Designing a minibinder for Schaalia georgiae NTP pyrophosphohydrolase

This site on the NTP pyrophosphohydrolase of Schaalia georgiae mixes nonpolar side chains, charged groups and exposed backbone. A binder must cover the oily patches while giving hydrogen-bond partners to the polar groups it shields from water.

Target sequence: MDNKYGTSDGYTSPQTPESIAEEMRTCLTAPRYLDGFECFCIVVWPLPDGVSDPTNMPRRSQGLTDYIQCGGSTRAMSVEIRATHQDGSYQHWAVAREPIADPDKWVSIEWEGPLGSFAIHVHPEEAFTGEQAAPVFRDYIAGGALPPSELLRPLDI

Starting binder: MRFFIEIPSRKNSDSGNIIVEAEGFGEVQIYAHPYVEIDGEKMIVLAAQLKDGRLLPFLTPDDPDESVEEAARRLLRENRENR

Folding the sequences together gives this model.
Amino acid sequence: MDNKYGTSDGYTSPQTPESIAEEMRTCLTAPRYLDGFECFCIVVWPLPDGVSDPTNMPRRSQGLTDYIQCGGSTRAMSVEIRATHQDGSYQHWAVAREPIADPDKWVSIEWEGPLGSFAIHVHPEEAFTGEQAAPVFRDYIAGGALPPSELLRPLDI
Amino acid sequence: MRFFIEIPSRKNSDSGNIIVEAEGFGEVQIYAHPYVEIDGEKMIVLAAQLKDGRLLPFLTPDDPDESVEEAARRLLRENRENR
């Protein structure tokens, strides 16, 4: 696939969710790969199942809306999840490793994007190493599960 | 279950810088990718750089009657309306 803005490793052919989760763990924990400079983000979208009927296929109006994403490097990254509720609404969350102790305390996660340097601000409990992020990605990919609600901070996006 | 995985790279970030004004987001930089094909359907990968630095990714069917700017504005609007 030609990806003019970055390298794309699409997994649209079957692999097991477990093997995909292990491949993500490898990427997340490889400091020479996810260095916050050459590579700074991973996004994983679940794809719908099923066989398309071309005579009745409606065009999707919203695209794919559910994902898990990281931004940063193996030493410090944010983890975000977006999910669609049964009523069609969706939420976007920052994930934490543990409940936030001080809601007034913020740290920076910095990386180099395609058009410049970026920094986002998260609580200290929302900054992950790759080793800490890998089980969150694994649970999402292989378990189809969100983290417990006390580890999810809504983002007004 | 199947997944699409995007791992952006700085070495492949040579793209036109598209800036849109989107209600509720203000001025937003849009990174558009060439299409990808999923199950025979052309899809576009877009990313919106928000003012706080966060990348908001989208994966949507390619509509030949919709420009990248139009798609970005629609996706950002739908994002707000469906929260």
């Amino acid at each position: 696939m030609d990806n003019k803005y970055g390298t794309s490793d699409g997994y649209t052919s079957p692999q097991t969710p477990e093997s995909i989760a292990e491949e993500m763990r490898t990427c997340l924990t490889a400091p020479r790969y996810l260095d916050g400079f050459e590579c700074f983000c991973i996004v994983v979208w679940p794809l719908p199942d099923g066989v398309s009927d071309p005579t009745n296929m409606p065009r999707r109006s919203q695209g794919l809306t559910d994902y898990i994403q990281c931004g940063g490097s193996t030493r410090a990254m944010s983890v975000e999840i977006r999910a669609t509720h049964q009523d069609g609404s969706y939420q976007h969350w920052a994930v934490a490793r543990e409940p936030i102790a001080d809601p007034d305390k913020w740290v920076s996660i910095e990386w180099e994007g395609p058009l410049g340097s970026f920094a986002i601000h998260v609580h200290p409990e929302e900054a992950f190493t790759g080793e800490q992020a890998a089980p969150v990605f694994r649970d999402y990919i292989a378990g189809g599960a969100l983290p417990p609600s006390e580890l999810l901070r809504p983002l007004d996006i | 279950m199947r997944f699409f995985i995007e791992i952006p790279s700085r070495k492949n970030s040579d793209s036109g810088n598209i800036i849109v004004e989107a209600e509720g987001f203000g001025e937003v930089q849009i990174y558009a990718h060439p299409y990808v094909e999923i199950d025979g359907e052309k899809m576009i990968v877009l990313a919106a750089q928000l003012k706080d630095g966060r990348l908001l990714p989208f994966l949507t069917p390619d509509d030949p009657d919709e420009s990248v700017e139009e798609a970005a504005r629609r996706l950002l609007r739908e994002n707000r309306e469906n929260r």

All structures and changes in binding described here are computed, not measured. Each candidate makes substitutions in the best design so far and is compared with it.

Candidate 1. Problem: Binder loop residue I7 rests against target Y33, C39 and I42. What does I7->L do? Solution: Predicted binding is unchanged, and I7 stays. Leucine keeps target I42 and trades the other partners for D9, suggesting that the exact branching matters little here.

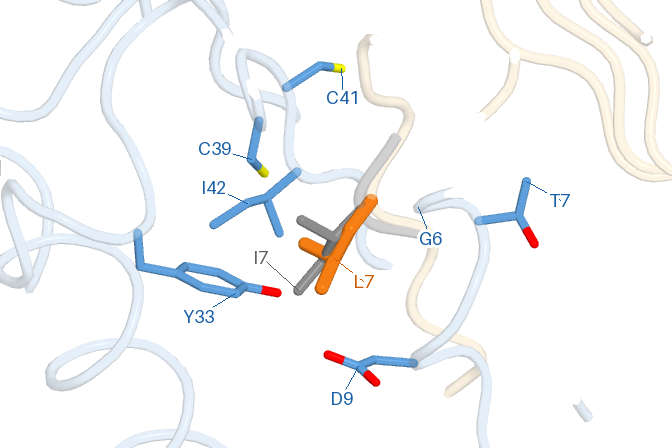
I7->L is shown with the old side chain gray, the new one orange and target residues, including D9, Y33, C39 and I42, blue. The close-ups each come from a single predicted structure, whose polar contacts are dashed; the discussion ignores those that don't recur across predictions.

Candidate 2. Problem: In binder strand 6, R54 forms a salt bridge with target E80 and touches L155 and I157, while binder F58 grazes target W45 and R82. What follows from R54->F with F58->L? Solution: Predicted binding is greatly reduced, and both are discarded. No reliable pose emerges, so the new contacts are unknown. Losing the salt bridge is a plausible cause, but neither substitution is tested alone.

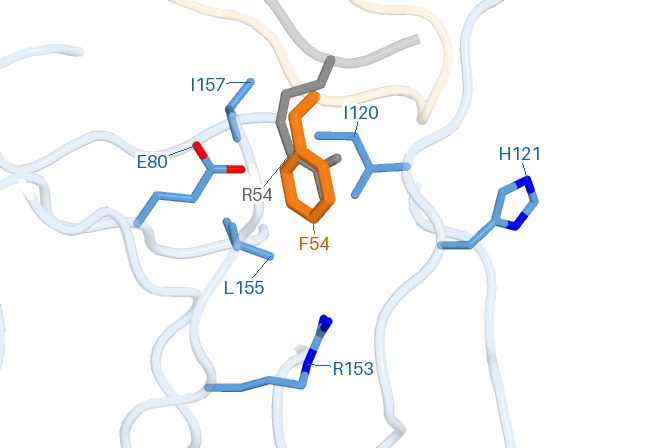
R54->F is shown with target E80, R153, L155 and I157.

Candidate 3. Problem: A47, in binder strand 5, makes no lasting target contact. How does A47->L fare? Solution: The modelled interaction gets stronger, and the substitution is kept. Leucine reaches target C41, and the pose shifts, bringing binder Y31 onto target F40 and binder L55 onto target W111. The larger side chain probably fills space that alanine leaves empty.

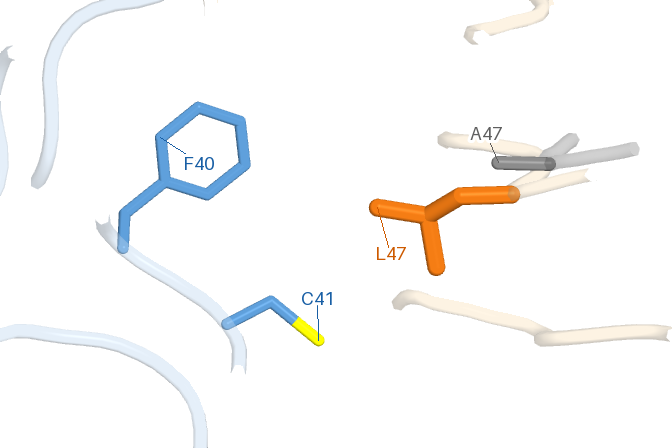
A47->L appears beside target F40 and C41.

Candidate 4. Problem: E6, in binder strand 1, pairs its backbone with target V43 and lies against W45. What is the effect of E6->M? Solution: It is predicted to be beneficial and is carried forward. Methionine keeps both contacts and also packs against target V43. The binder shifts, and its F3 gains a backbone hydrogen bond with target S13. An uncharged, flexible side chain likely suits this nonpolar patch better than a carboxylate, which is costly to remove from water.

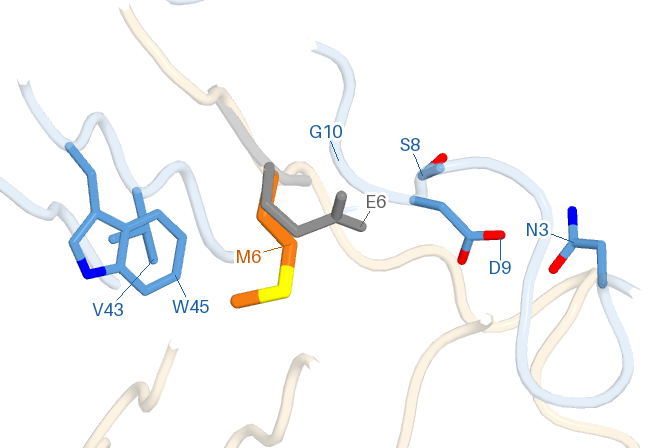
E6->M is drawn with target D9, V43 and W45.

Candidate 5. Problem: H33, in binder strand 3, touches and hydrogen-bonds to target D9, while binder L47 meets target C41. What happens with H33->Y and L47->F together? Solution: Predicted binding is improved, and both enter the best design so far. The tyrosine lies against target F40 instead of D9, and the phenylalanine spans target C41 and V43. Binder P8 also gains a backbone hydrogen bond with target F40. Broader nonpolar coverage may explain the gain, though neither ring can be credited separately.

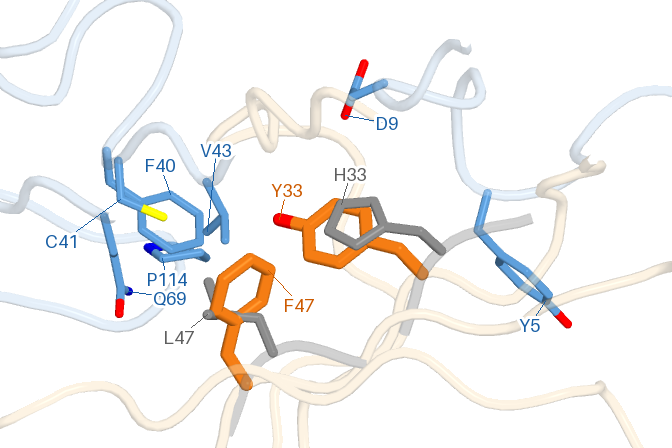
H33->Y and L47->F are shown with target D9, F40, C41 and V43.

Candidate 6. Problem: Binder loop residue P8 touches target F40 and C41 and bonds to the F40 backbone. N79, in the binder helix, hydrogen-bonds to target Y90 and the I157 backbone. How does P8->V with N79->F fare? Solution: The modelled interaction gets much weaker, and neither is kept. Valine adds a backbone bond to target C41, but binder S9 and R10 lose bonds to target D9 and G36. Phenylalanine touches target R82 and I157 without asparagine's hydrogen bonds. Either disturbance could be responsible.

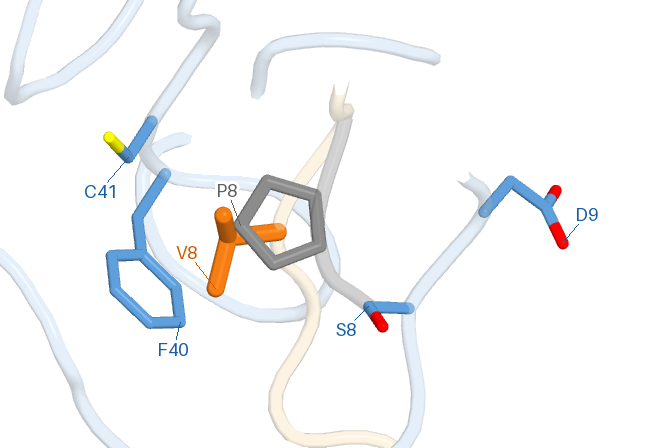
P8->V appears with target D9, F40 and C41.

Candidate 7. Problem: R74, in the binder helix, only brushes target S61. What does R74->T do? Solution: It is predicted to be neutral and is not adopted. Threonine makes no persistent target contact, so this position probably lies outside the working interface.

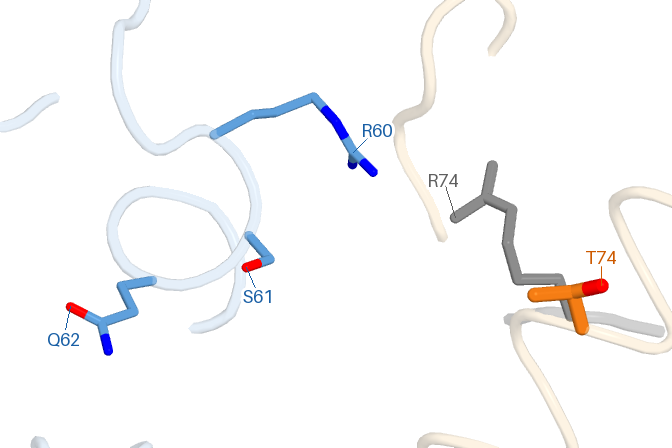
R74->T is drawn with target R60, S61 and Q62.

Candidate 8. Problem: In binder strand 3, Y31 covers target P114, L115 and F118, and binder Y33 meets target F40. What comes of Y31->A with Y33->W? Solution: Predicted binding is reduced, so both tyrosines stay. Alanine retains only target L115, while tryptophan touches target D9, F40 and P114 and hydrogen-bonds to D9. Removing one ring may cost more than enlarging the other returns, although tryptophan could itself be unfavorable.

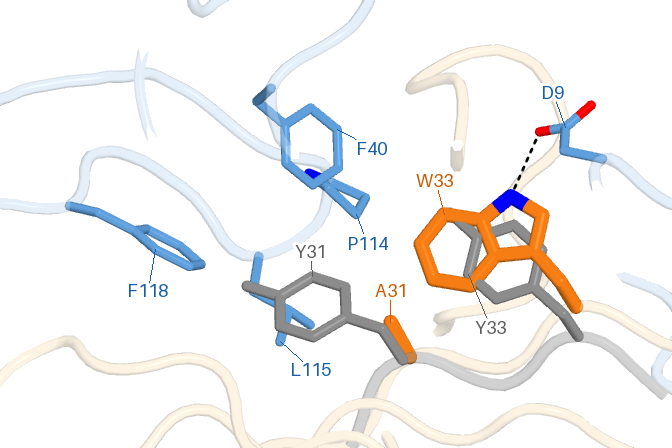
Y31->A and Y33->W are shown with target D9, F40, P114, L115 and F118.

Candidate 9. Problem: I5, in binder strand 1, contacts target Y11, M24 and V44 and pairs with the Y11 backbone. Does I5->V make a difference? Solution: The modelled interaction stays about the same, and I5 remains. Valine keeps all these partners, so isoleucine's extra carbon appears dispensable.

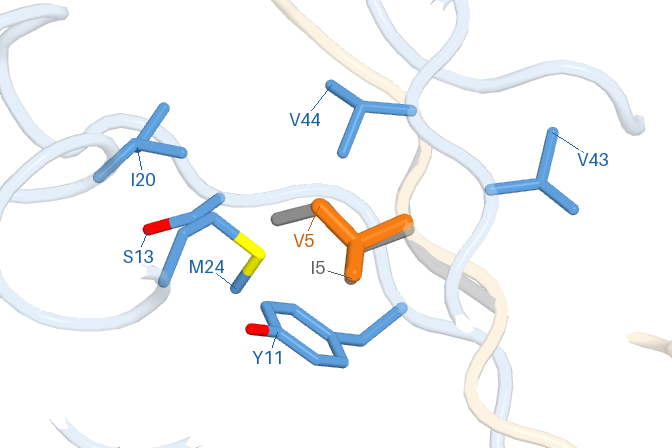
I5->V appears among target Y11, M24 and V44.

Candidate 10. Problem: Binder I7 now bonds to the backbone of target D9 as well as touching target Y33, C39 and I42. What follows from I7->S? Solution: Predicted binding is unchanged, and serine is not retained. It loses target I42, keeps the other contacts and adds a hydrogen bond to target Y33, which may offset the lost packing.

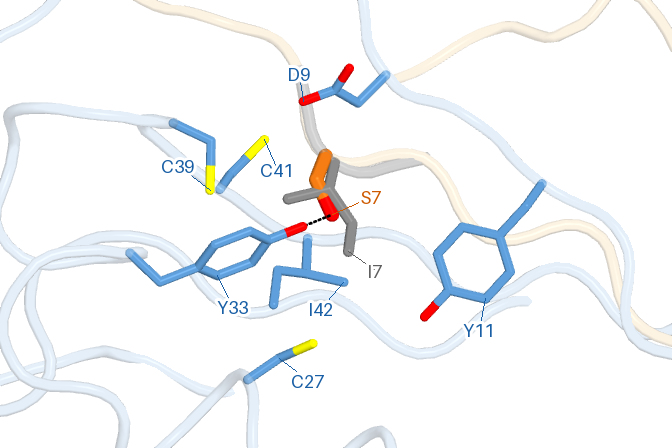
I7->S is shown with target D9, Y33, C39 and I42.

Candidate 11. Problem: I38, in binder strand 4, leans on target L47. How does I38->F fare? Solution: The substitution is predicted to be neutral and is left behind. Phenylalanine finds no steady partner on the target, suggesting that the original contact contributes little.

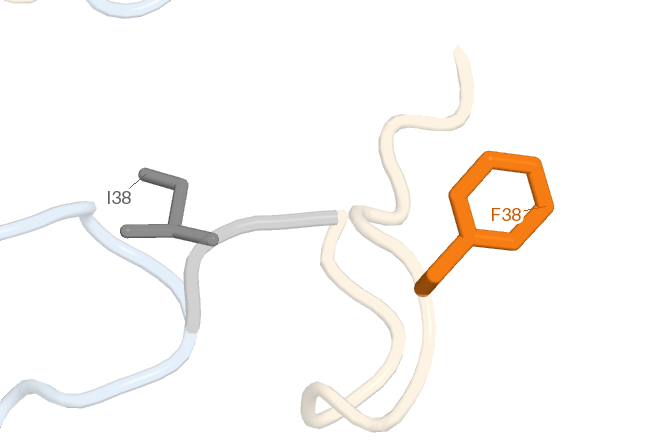
I38->F is shown with the old binder laid onto the new pose and no target residue near enough to draw.

Candidate 12. Problem: Binder P8 sits against target F40 and C41, with a backbone bond to F40. What does P8->I do alone? Solution: It is predicted to be deleterious, so proline stays. Isoleucine keeps these contacts and adds a backbone bond to target C41, but binder S9 and R10 again lose bonds to target D9 and G36. Proline's ring restricts the backbone and may hold the loop in a shape that serves its neighbors.

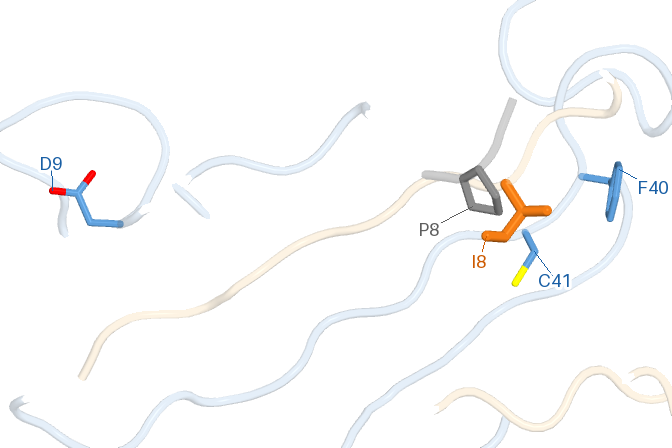
P8->I is drawn with target D9, F40 and C41.

Candidate 13. Problem: Binder helix residue R74 has only a glancing contact with target S61. What is the effect of R74->A? Solution: Predicted binding is unchanged, and arginine remains. Alanine, like threonine, makes no lasting target contact, consistent with a peripheral position.

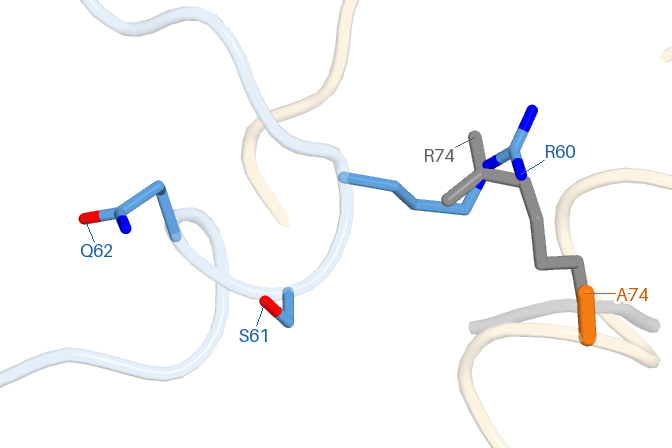
R74->A appears with target R60, S61 and Q62.

Candidate 14. Problem: Binder loop residue P8 contacts target F40 and C41. What happens with the polar substitution P8->Q? Solution: The modelled interaction gets weaker, and the candidate is dropped. Glutamine forms backbone bonds with both residues but packs only against F40. The pose shifts, and binder F3 loses its backbone bond with target S13 and its contact with I20. As with valine and isoleucine, the added bond seems not to repay the loss of proline's constraint.

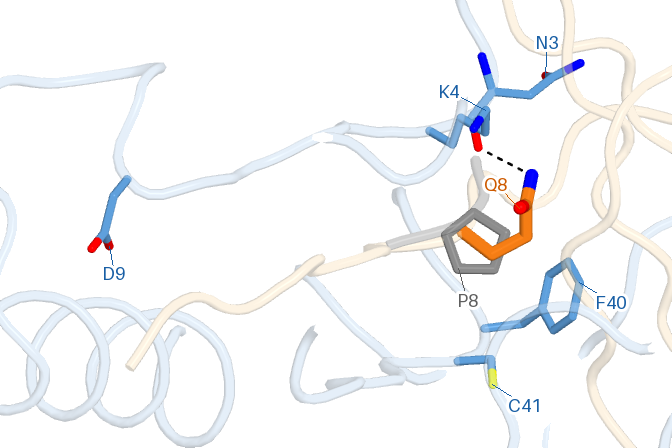
P8->Q is shown with target D9, F40 and C41.

Candidate 15. Problem: Binder loop residue N12 touches and hydrogen-bonds to target T7. What comes of N12->S? Solution: It is predicted to be neutral, and N12 stays. The shorter serine only skims target G6, T7 and D9. The lost bond may be worth little because water can replace it.

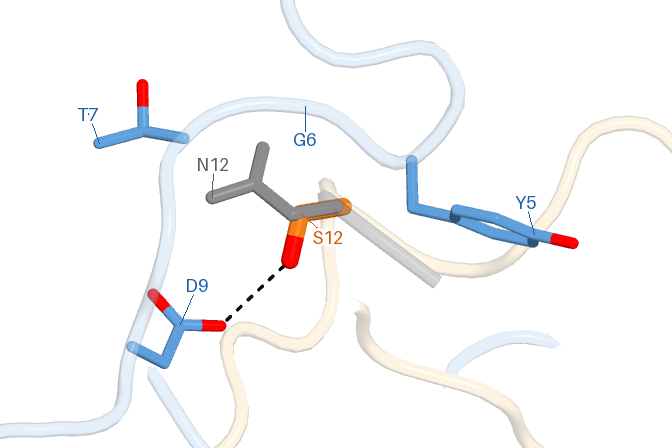
N12->S is drawn with target G6, T7 and D9.

Candidate 16. Problem: With binder N12 still bonded to target T7, how does N12->T fare? Solution: The modelled interaction holds steady, and the substitution is not taken up. Threonine merely grazes target D9, again suggesting that the T7 bond is optional.

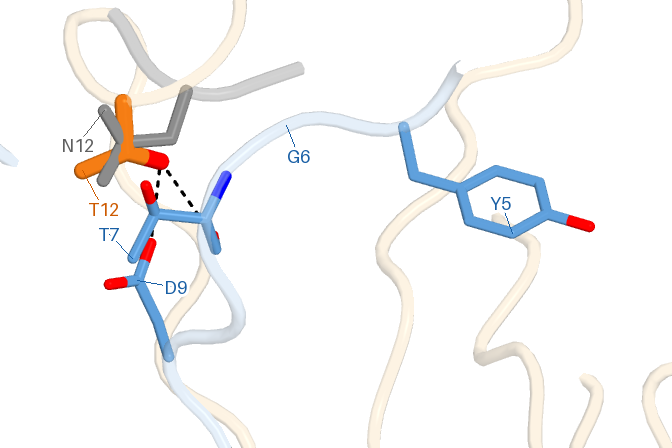
N12->T appears with target G6, T7 and D9.

The best design overall is candidate 5, which carries E6->M, H33->Y and A47->F, the last by way of leucine. Its predicted binding is greatly improved over the start, and its interface is modelled with confidence.

Final binder: MRFFIMIPSRKNSDSGNIIVEAEGFGEVQIYAYPYVEIDGEKMIVLFAQLKDGRLLPFLTPDDPDESVEEAARRLLRENRENR

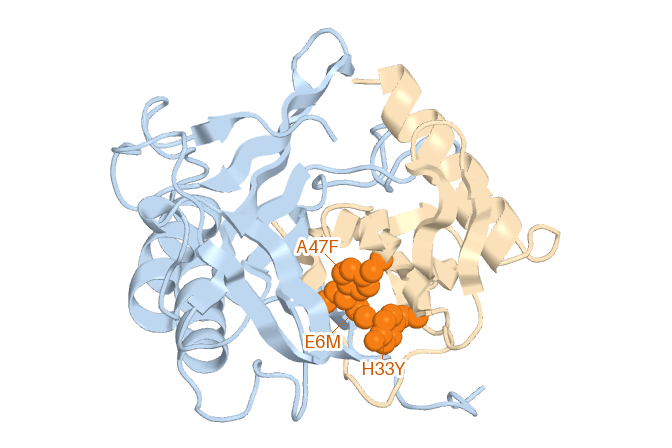
The final complex has the target in pale blue, the binder in pale orange and the side chains that differ from the start as orange spheres.

The predictions favor a binder whose first strand and flanking residues pair with target backbone on both sides: D9, Y11 and S13 on one, and F40, V43, W45 and L47 on the other. Binder F3, F4 and I5 supply nonpolar packing along this stretch, and methionine is preferred to glutamate at binder position 6, beside target W45. Around target F40, C41 and V43, the models favor a large nonpolar residue at binder position 47, with the best result from F47 together with Y33, and proline at position 8.

The predictions also argue for keeping the ring of binder Y31 over target P114, L115 and F118, the charge of binder R54 by target E80, and the amide of binder N79 by target Y90, although this evidence comes only from paired substitutions. Binder positions 5, 7, 12, 38 and 74 tolerate the replacements tried without predicted gain. The changes to avoid are replacing binder P8, even for an extra backbone bond, and, more tentatively, trading a salt bridge or a cluster of hydrogen bonds for nonpolar bulk.